Student: What surface does this antibody Fv cover on its target, a rubrerythrin diiron-binding domain-containing protein from an Omnitrophica bacterium?

Target: MKYLRKDKFSKPFTASDILNLALEKEKSSYEFYSKIIEQTKNASLLKLLKQLKDAELGHIRAIKALISK

Starting Fv: VH: QVQLVQSGAEVKKPGSSVKVSCKASGGTSSNSEFGWVRQAPGQGLEWVGSVNRNNGKANYARKFQGRVTITADKSSNIAYMELTSLRFEDTAVYYCARNLLYRDSSGRYYYSYALDVWGQGTTVTVSS VL: QSALTQPPSASGSPGQSVTISCTGTYNDSRDGNSISWYQQHAGKVPKLMIFEVSKRPSGVPDRFSGSKSGNTASLTVSGLQAEDEADYYCSSGDDVKDLMVFGGGTKLTVL

Tutor: A helical face bearing positively charged Lys27, Arg61 and Lys64. All structures and binding outcomes here are computed, not measured. H: and L: mark the antibody's heavy and light chains, each numbered sequentially; target residues have no prefix.

Student: What would you expect from leucine in place of H:Asn52, methionine in place of H:Asn55, valine in place of L:Arg30 and glutamine in place of L:Val96?

Tutor: Weaker predicted binding. In the parent, our best design so far, H:Asn52 hydrogen-bonds to Ser68 and L:Val96 rests against Lys27, Tyr30 and Glu31. The candidate cannot be placed reliably, so the cause is unclear.

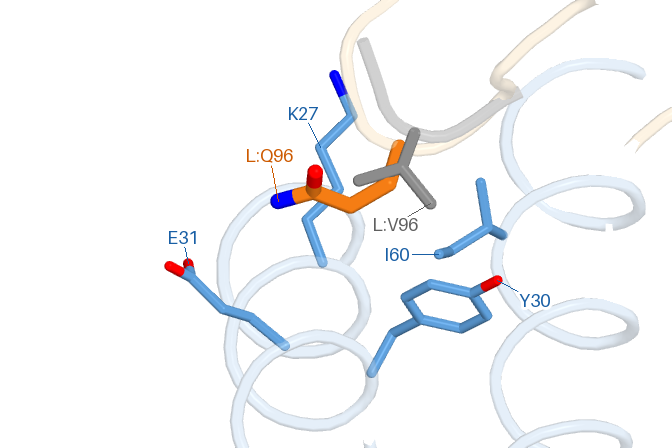
Glutamine (orange) in place of L:Val96 (gray), with target Lys27, Tyr30 and Glu31 (blue). Throughout, dashed lines are the polar contacts of just the one model drawn; the discussion ignores those that don't recur across predictions.

Student: Would glutamine in place of L:Asp98 bind less well than the parent?

Tutor: Yes, less well, by prediction. Aspartate forms salt bridges with Lys27 and Lys64. No dependable structure emerges with neutral glutamine, suggesting that the charge anchors this loop.

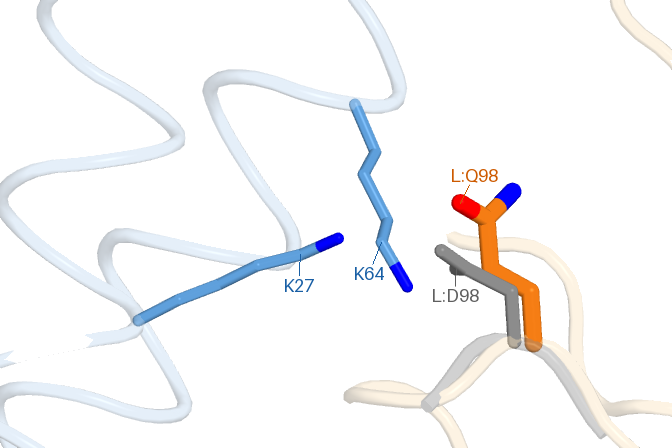
Glutamine in place of L:Asp98, with Lys27 and Lys64.

Student: With that mutation plus tryptophan in place of L:Ser29, does the antibody hold on as well as the parent?

Tutor: No, its predicted hold is weaker. L:Ser29 only grazes the target, and tryptophan apparently cannot make up for the missing charge; the binding arrangement stays uncertain.

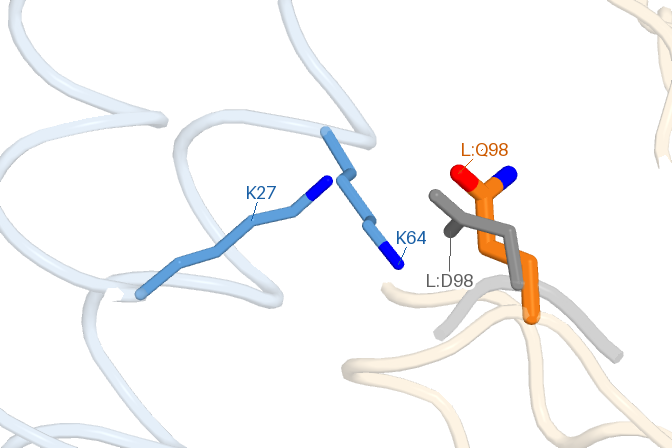
Glutamine in place of L:Asp98, beside Lys27 and Lys64.

Student: What should histidine in place of H:Asn54 and tyrosine in place of H:Ser112 do to binding?

Tutor: Strengthen it, the prediction says, making this the parent. Histidine trades hydrogen bonds to the Ser68 and Lys69 backbone for contact with Ile67. Tyrosine reaches Arg61, where serine had no steady partner, and H:Tyr111 gains a backbone hydrogen bond there. Either mutation could be responsible.

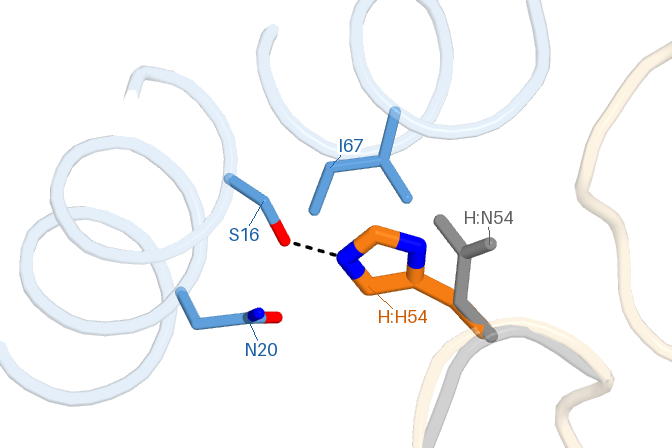
Histidine in place of H:Asn54, with Ser16, Asn20 and Ile67, the old binder overlaid on the new pose.

Student: Would tyrosine in place of H:Ser32 and glutamine in place of L:Ser34 bind less well?

Tutor: Yes, as modelled. Neither larger side chain finds a firm contact. The antibody shifts, and H:Tyr111 loses its backbone bond to Arg61.

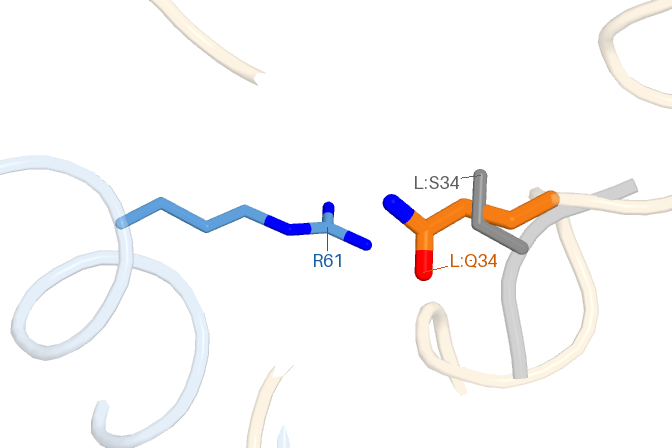
Glutamine in place of L:Ser34, with Arg61.

Student: Does the candidate with leucine in place of H:Tyr111 hold on as well?

Tutor: Yes, and even better in the prediction, so it becomes the parent. Leucine keeps the backbone bond and the packing against Lys64 and Ala65, while L:Asp95 gains packing against Arg61. The ring seems dispensable in this arrangement.

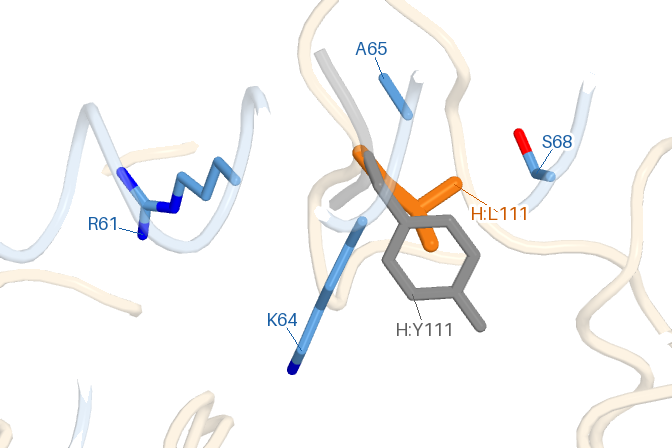
Leucine in place of H:Tyr111, with Arg61, Lys64 and Ala65.

Student: What do you expect from lysine in place of L:Glu52 and tryptophan in place of L:Val96?

Tutor: Much weaker predicted binding, with no trustworthy placement. Lysine puts a positive charge where glutamate paired with Arg61, and tryptophan may crowd valine's spot by Tyr30.

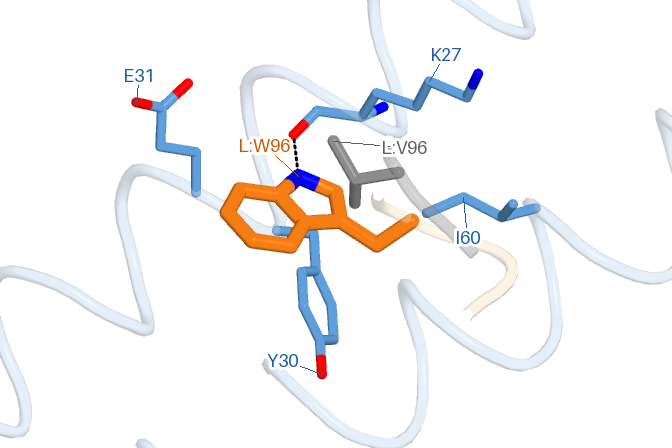
Tryptophan in place of L:Val96, with Lys27, Tyr30 and Glu31.

Student: Would lysine in place of H:Leu101, glutamate in place of H:Tyr109, isoleucine in place of H:Tyr110 and proline in place of H:Leu111 bind less well?

Tutor: Yes, far less well, by prediction. The loop loses packing against Arg61, Ala62 and Ala65. Its backbone bond to Arg61 also goes, plausibly because proline has no amide hydrogen.

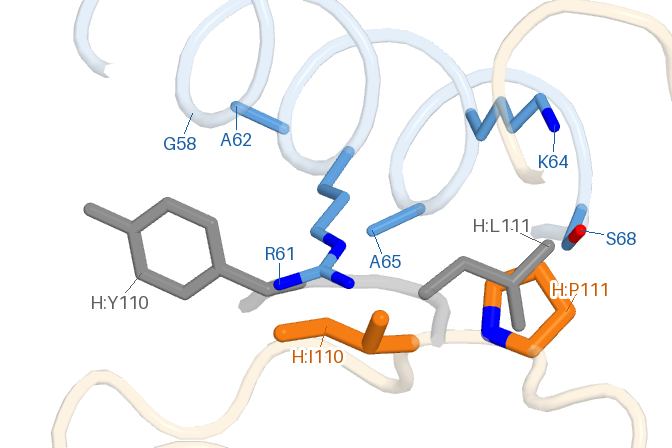
Proline in place of H:Leu111 and isoleucine in place of H:Tyr110, with Arg61, Lys64 and Ala65.

Student: Does it hold on as well with asparagine in place of H:His54, tyrosine in place of H:Leu111, leucine in place of L:Arg30 and phenylalanine in place of L:Asp95?

Tutor: Yes, and far better, as computed; this becomes the parent. Both heavy-chain mutations restore starting residues. The light-chain mutations give up salt bridges to Glu38 and Arg61, but phenylalanine lies against Arg61 and Lys64, whose long hydrocarbon stems can suit a ring. The antibody shifts, so that H:Glu33 pairs with Lys64 and H:Ser32 bonds to the Ser68 backbone. No single mutation can take the credit.

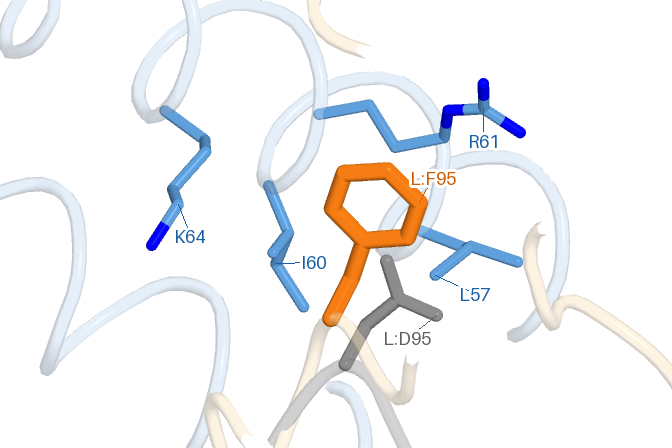
Phenylalanine in place of L:Asp95, with Leu57, Ile60, Arg61 and Lys64.

Student: What should tyrosine in place of H:Ser32, glutamate in place of L:Ser29, tyrosine in place of L:Gly32 and aspartate in place of L:Phe95 do?

Tutor: Greatly weaken predicted binding. Aspartate pairs with Arg61 and Lys64, and L:Tyr32 adds packing, but the antibody moves, losing the H:Ser32 bonds and the H:Glu33 salt bridge. New contacts need not repay those they displace.

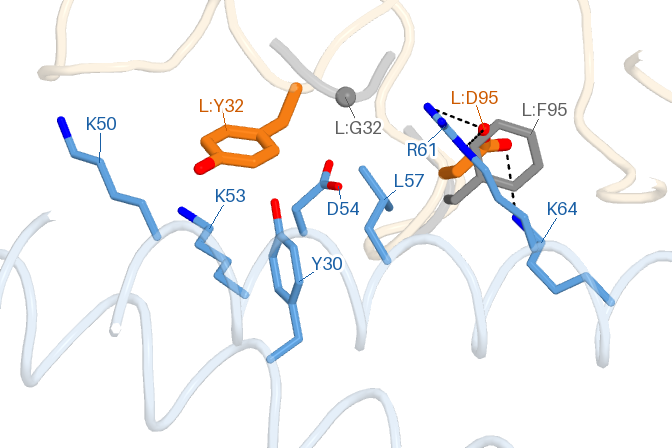
Aspartate in place of L:Phe95 and tyrosine in place of L:Gly32, with Lys53, Leu57, Arg61 and Lys64.

Student: Would glutamate in place of H:Tyr110 and tryptophan in place of L:Phe95 bind less well?

Tutor: Yes, much less well, as modelled. Glutamate meets Arg61 and tryptophan spreads onto Leu57 and Ile60, yet H:Glu33 parts from Lys64, which may matter more.

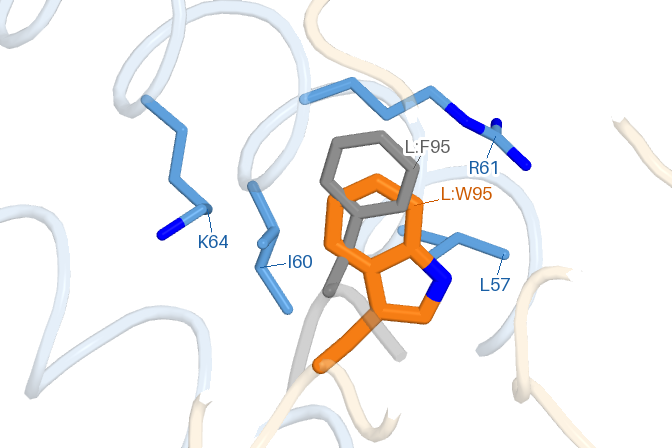
Tryptophan in place of L:Phe95, with Leu57, Ile60, Arg61 and Lys64.

Student: Is the hold as good with histidine in place of H:Tyr110, phenylalanine in place of H:Tyr111, arginine in place of H:Tyr113 and tyrosine in place of L:Asp98?

Tutor: No, it is predicted to be far weaker, and the structure is uncertain. Lys64 loses an acidic partner, and arginine might repel it where H:Tyr113 offered a hydrogen bond.

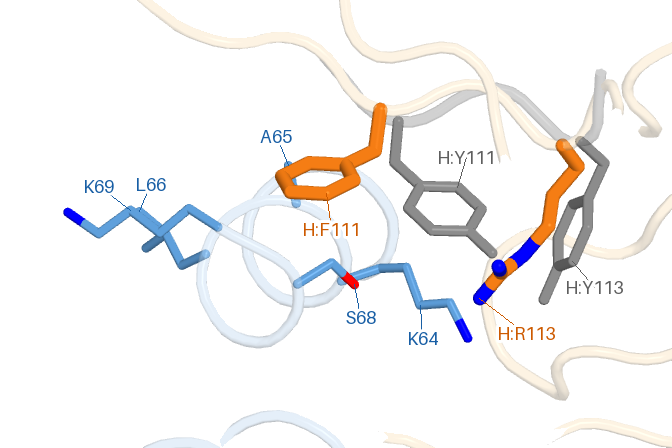
Phenylalanine in place of H:Tyr111 and arginine in place of H:Tyr113, overlaid on the parent's pose, with Lys64, Ala65 and Ser68.

Student: What would you expect from arginine in place of H:Ser30, arginine in place of H:Tyr111, glutamate in place of H:Tyr112 and glutamate in place of L:Asp98?

Tutor: A large drop in predicted binding, with no reliable structure to explain it. Arginine may suit tyrosine's spot beside Lys64 poorly, and glutamate keeps the charge of L:Asp98 but alters its reach.

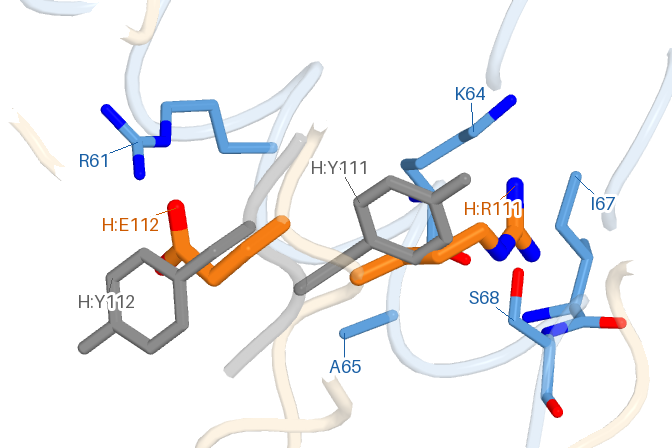
Arginine in place of H:Tyr111 and glutamate in place of H:Tyr112, overlaid on the parent's pose, with Arg61, Lys64 and Ser68.

Student: Would asparagine in place of H:Tyr110 and isoleucine in place of H:Tyr112 bind less well?

Tutor: Yes, by prediction. Both positions only skim the target before and after, so the effect looks indirect: H:Glu33 and H:Tyr113 lose their bonds to Lys64.

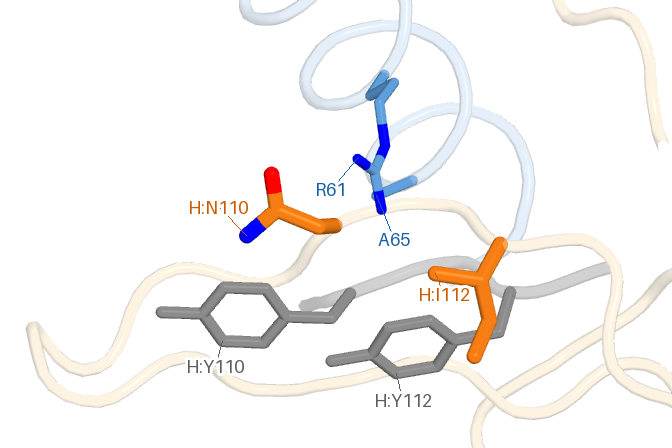
Asparagine in place of H:Tyr110 and isoleucine in place of H:Tyr112, with Arg61 and Ala65.

Student: Does it hold on as well with glutamine in place of H:Tyr113?

Tutor: No, the computed hold is far weaker. Tyrosine hydrogen-bonds to Lys64, whereas glutamine, perhaps too short, finds no lasting contact. The H:Glu33 salt bridge disappears too.

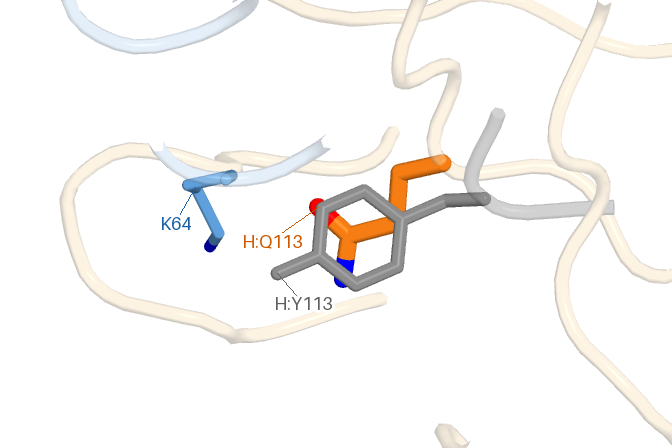
Glutamine in place of H:Tyr113, with Lys64.

Student: What should arginine in place of H:Asn52, glutamate in place of H:Asn99, tyrosine in place of H:Leu101 and arginine in place of H:Tyr111 do?

Tutor: Sharply weaken predicted binding. In the parent, H:Asn52 bonds to the Ile67 backbone, while H:Leu101 and H:Tyr111 cover Ala65 and Ser68. Added bulk and positive charge may fit badly there, though no credible placement emerges to show it.

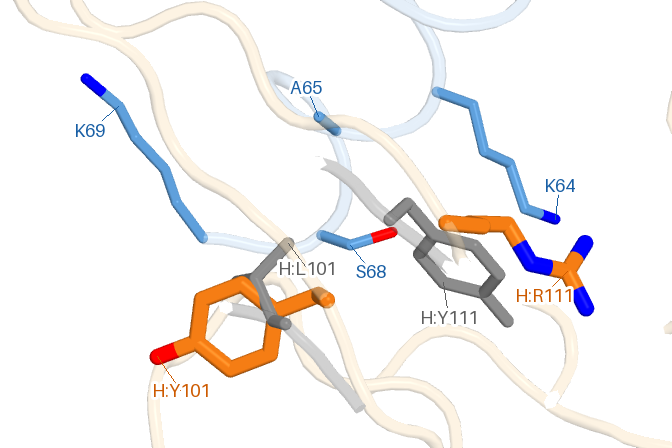
Arginine in place of H:Tyr111 and tyrosine in place of H:Leu101, overlaid on the parent's pose, with Lys64, Ala65, Ser68 and Lys69.

Student: Would histidine in place of H:Tyr112 bind less well?

Tutor: Yes, far less well, as modelled. Histidine hydrogen-bonds to Arg61, which tyrosine merely brushes, but H:Glu33 loses Lys64. Drawing this loop toward Arg61 may disturb a more valuable arrangement.

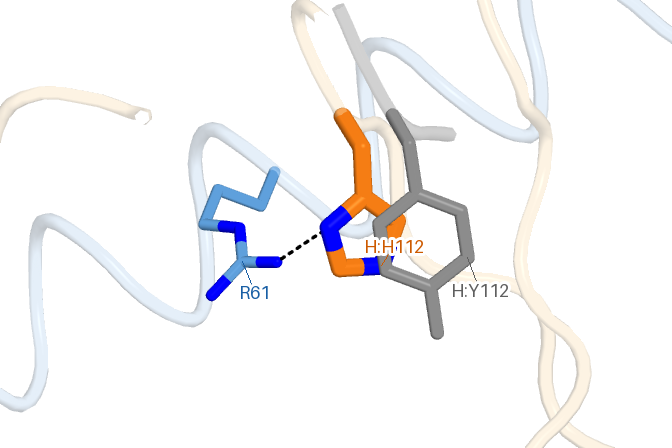
Histidine in place of H:Tyr112, with Arg61.

Student: Is the hold as good with lysine in place of H:Ser32 and leucine in place of L:Phe95?

Tutor: No, it is expected to be much weaker. Lysine keeps the backbone bond to Ser68 but lacks serine's side-chain bond. Leucine still covers Arg61 and Lys64, yet the bonds from H:Glu33 and H:Tyr113 to Lys64 break.

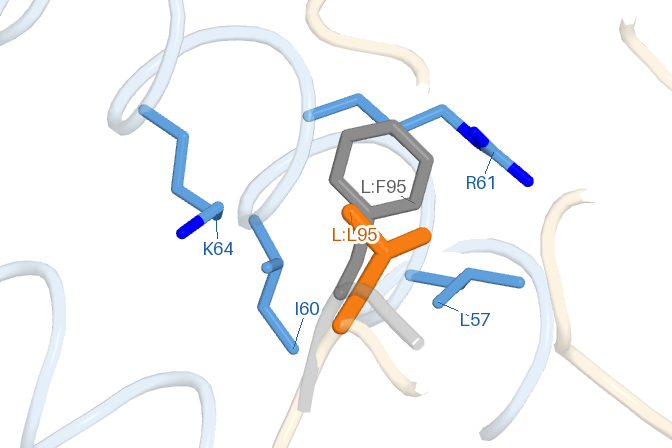
Leucine in place of L:Phe95, with Leu57, Ile60, Arg61 and Lys64.

Student: Which design comes out best?

Tutor: The one with tyrosine in place of H:Ser112, leucine in place of L:Arg30 and phenylalanine in place of L:Asp95. It is predicted to bind far better than the start, with a confidently modelled interface.

Its sequence: VH: QVQLVQSGAEVKKPGSSVKVSCKASGGTSSNSEFGWVRQAPGQGLEWVGSVNRNNGKANYARKFQGRVTITADKSSNIAYMELTSLRFEDTAVYYCARNLLYRDSSGRYYYYYALDVWGQGTTVTVSS VL: QSALTQPPSASGSPGQSVTISCTGTYNDSLDGNSISWYQQHAGKVPKLMIFEVSKRPSGVPDRFSGSKSGNTASLTVSGLQAEDEADYYCSSGDFVKDLMVFGGGTKLTVL

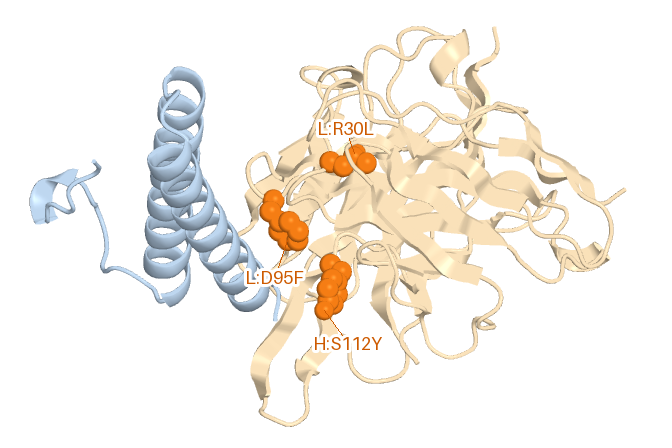
The final complex, with the target pale blue, the binder pale orange and side chains that differ from the start as orange spheres.

Student: What does this target want from a binder?

Tutor: The predictions favor well-placed acids facing its positive charges: L:Asp98 at Lys27 and Lys64, L:Glu52 at Arg61, and H:Glu33 at Lys64. They also favor tyrosines at H:112 and H:113, the latter bonding to Lys64. Single mutations support L:Asp98 and both tyrosines; the case for H:Glu33 is indirect, since its salt bridge repeatedly vanishes in poorer candidates.

Around these, the favored design has phenylalanine at L:95 against Arg61 and Lys64, compact L:Val96 by Tyr30, and H:Leu101 and H:Tyr111 over Ala65. Small polar H:Ser32, H:Asn52 and H:Asn54 bond to the backbone at the helix's end. The predictions discourage adding positive charge near this face, although those mutations always come with others, and gaining contacts elsewhere at the expense of the bonds around Lys64.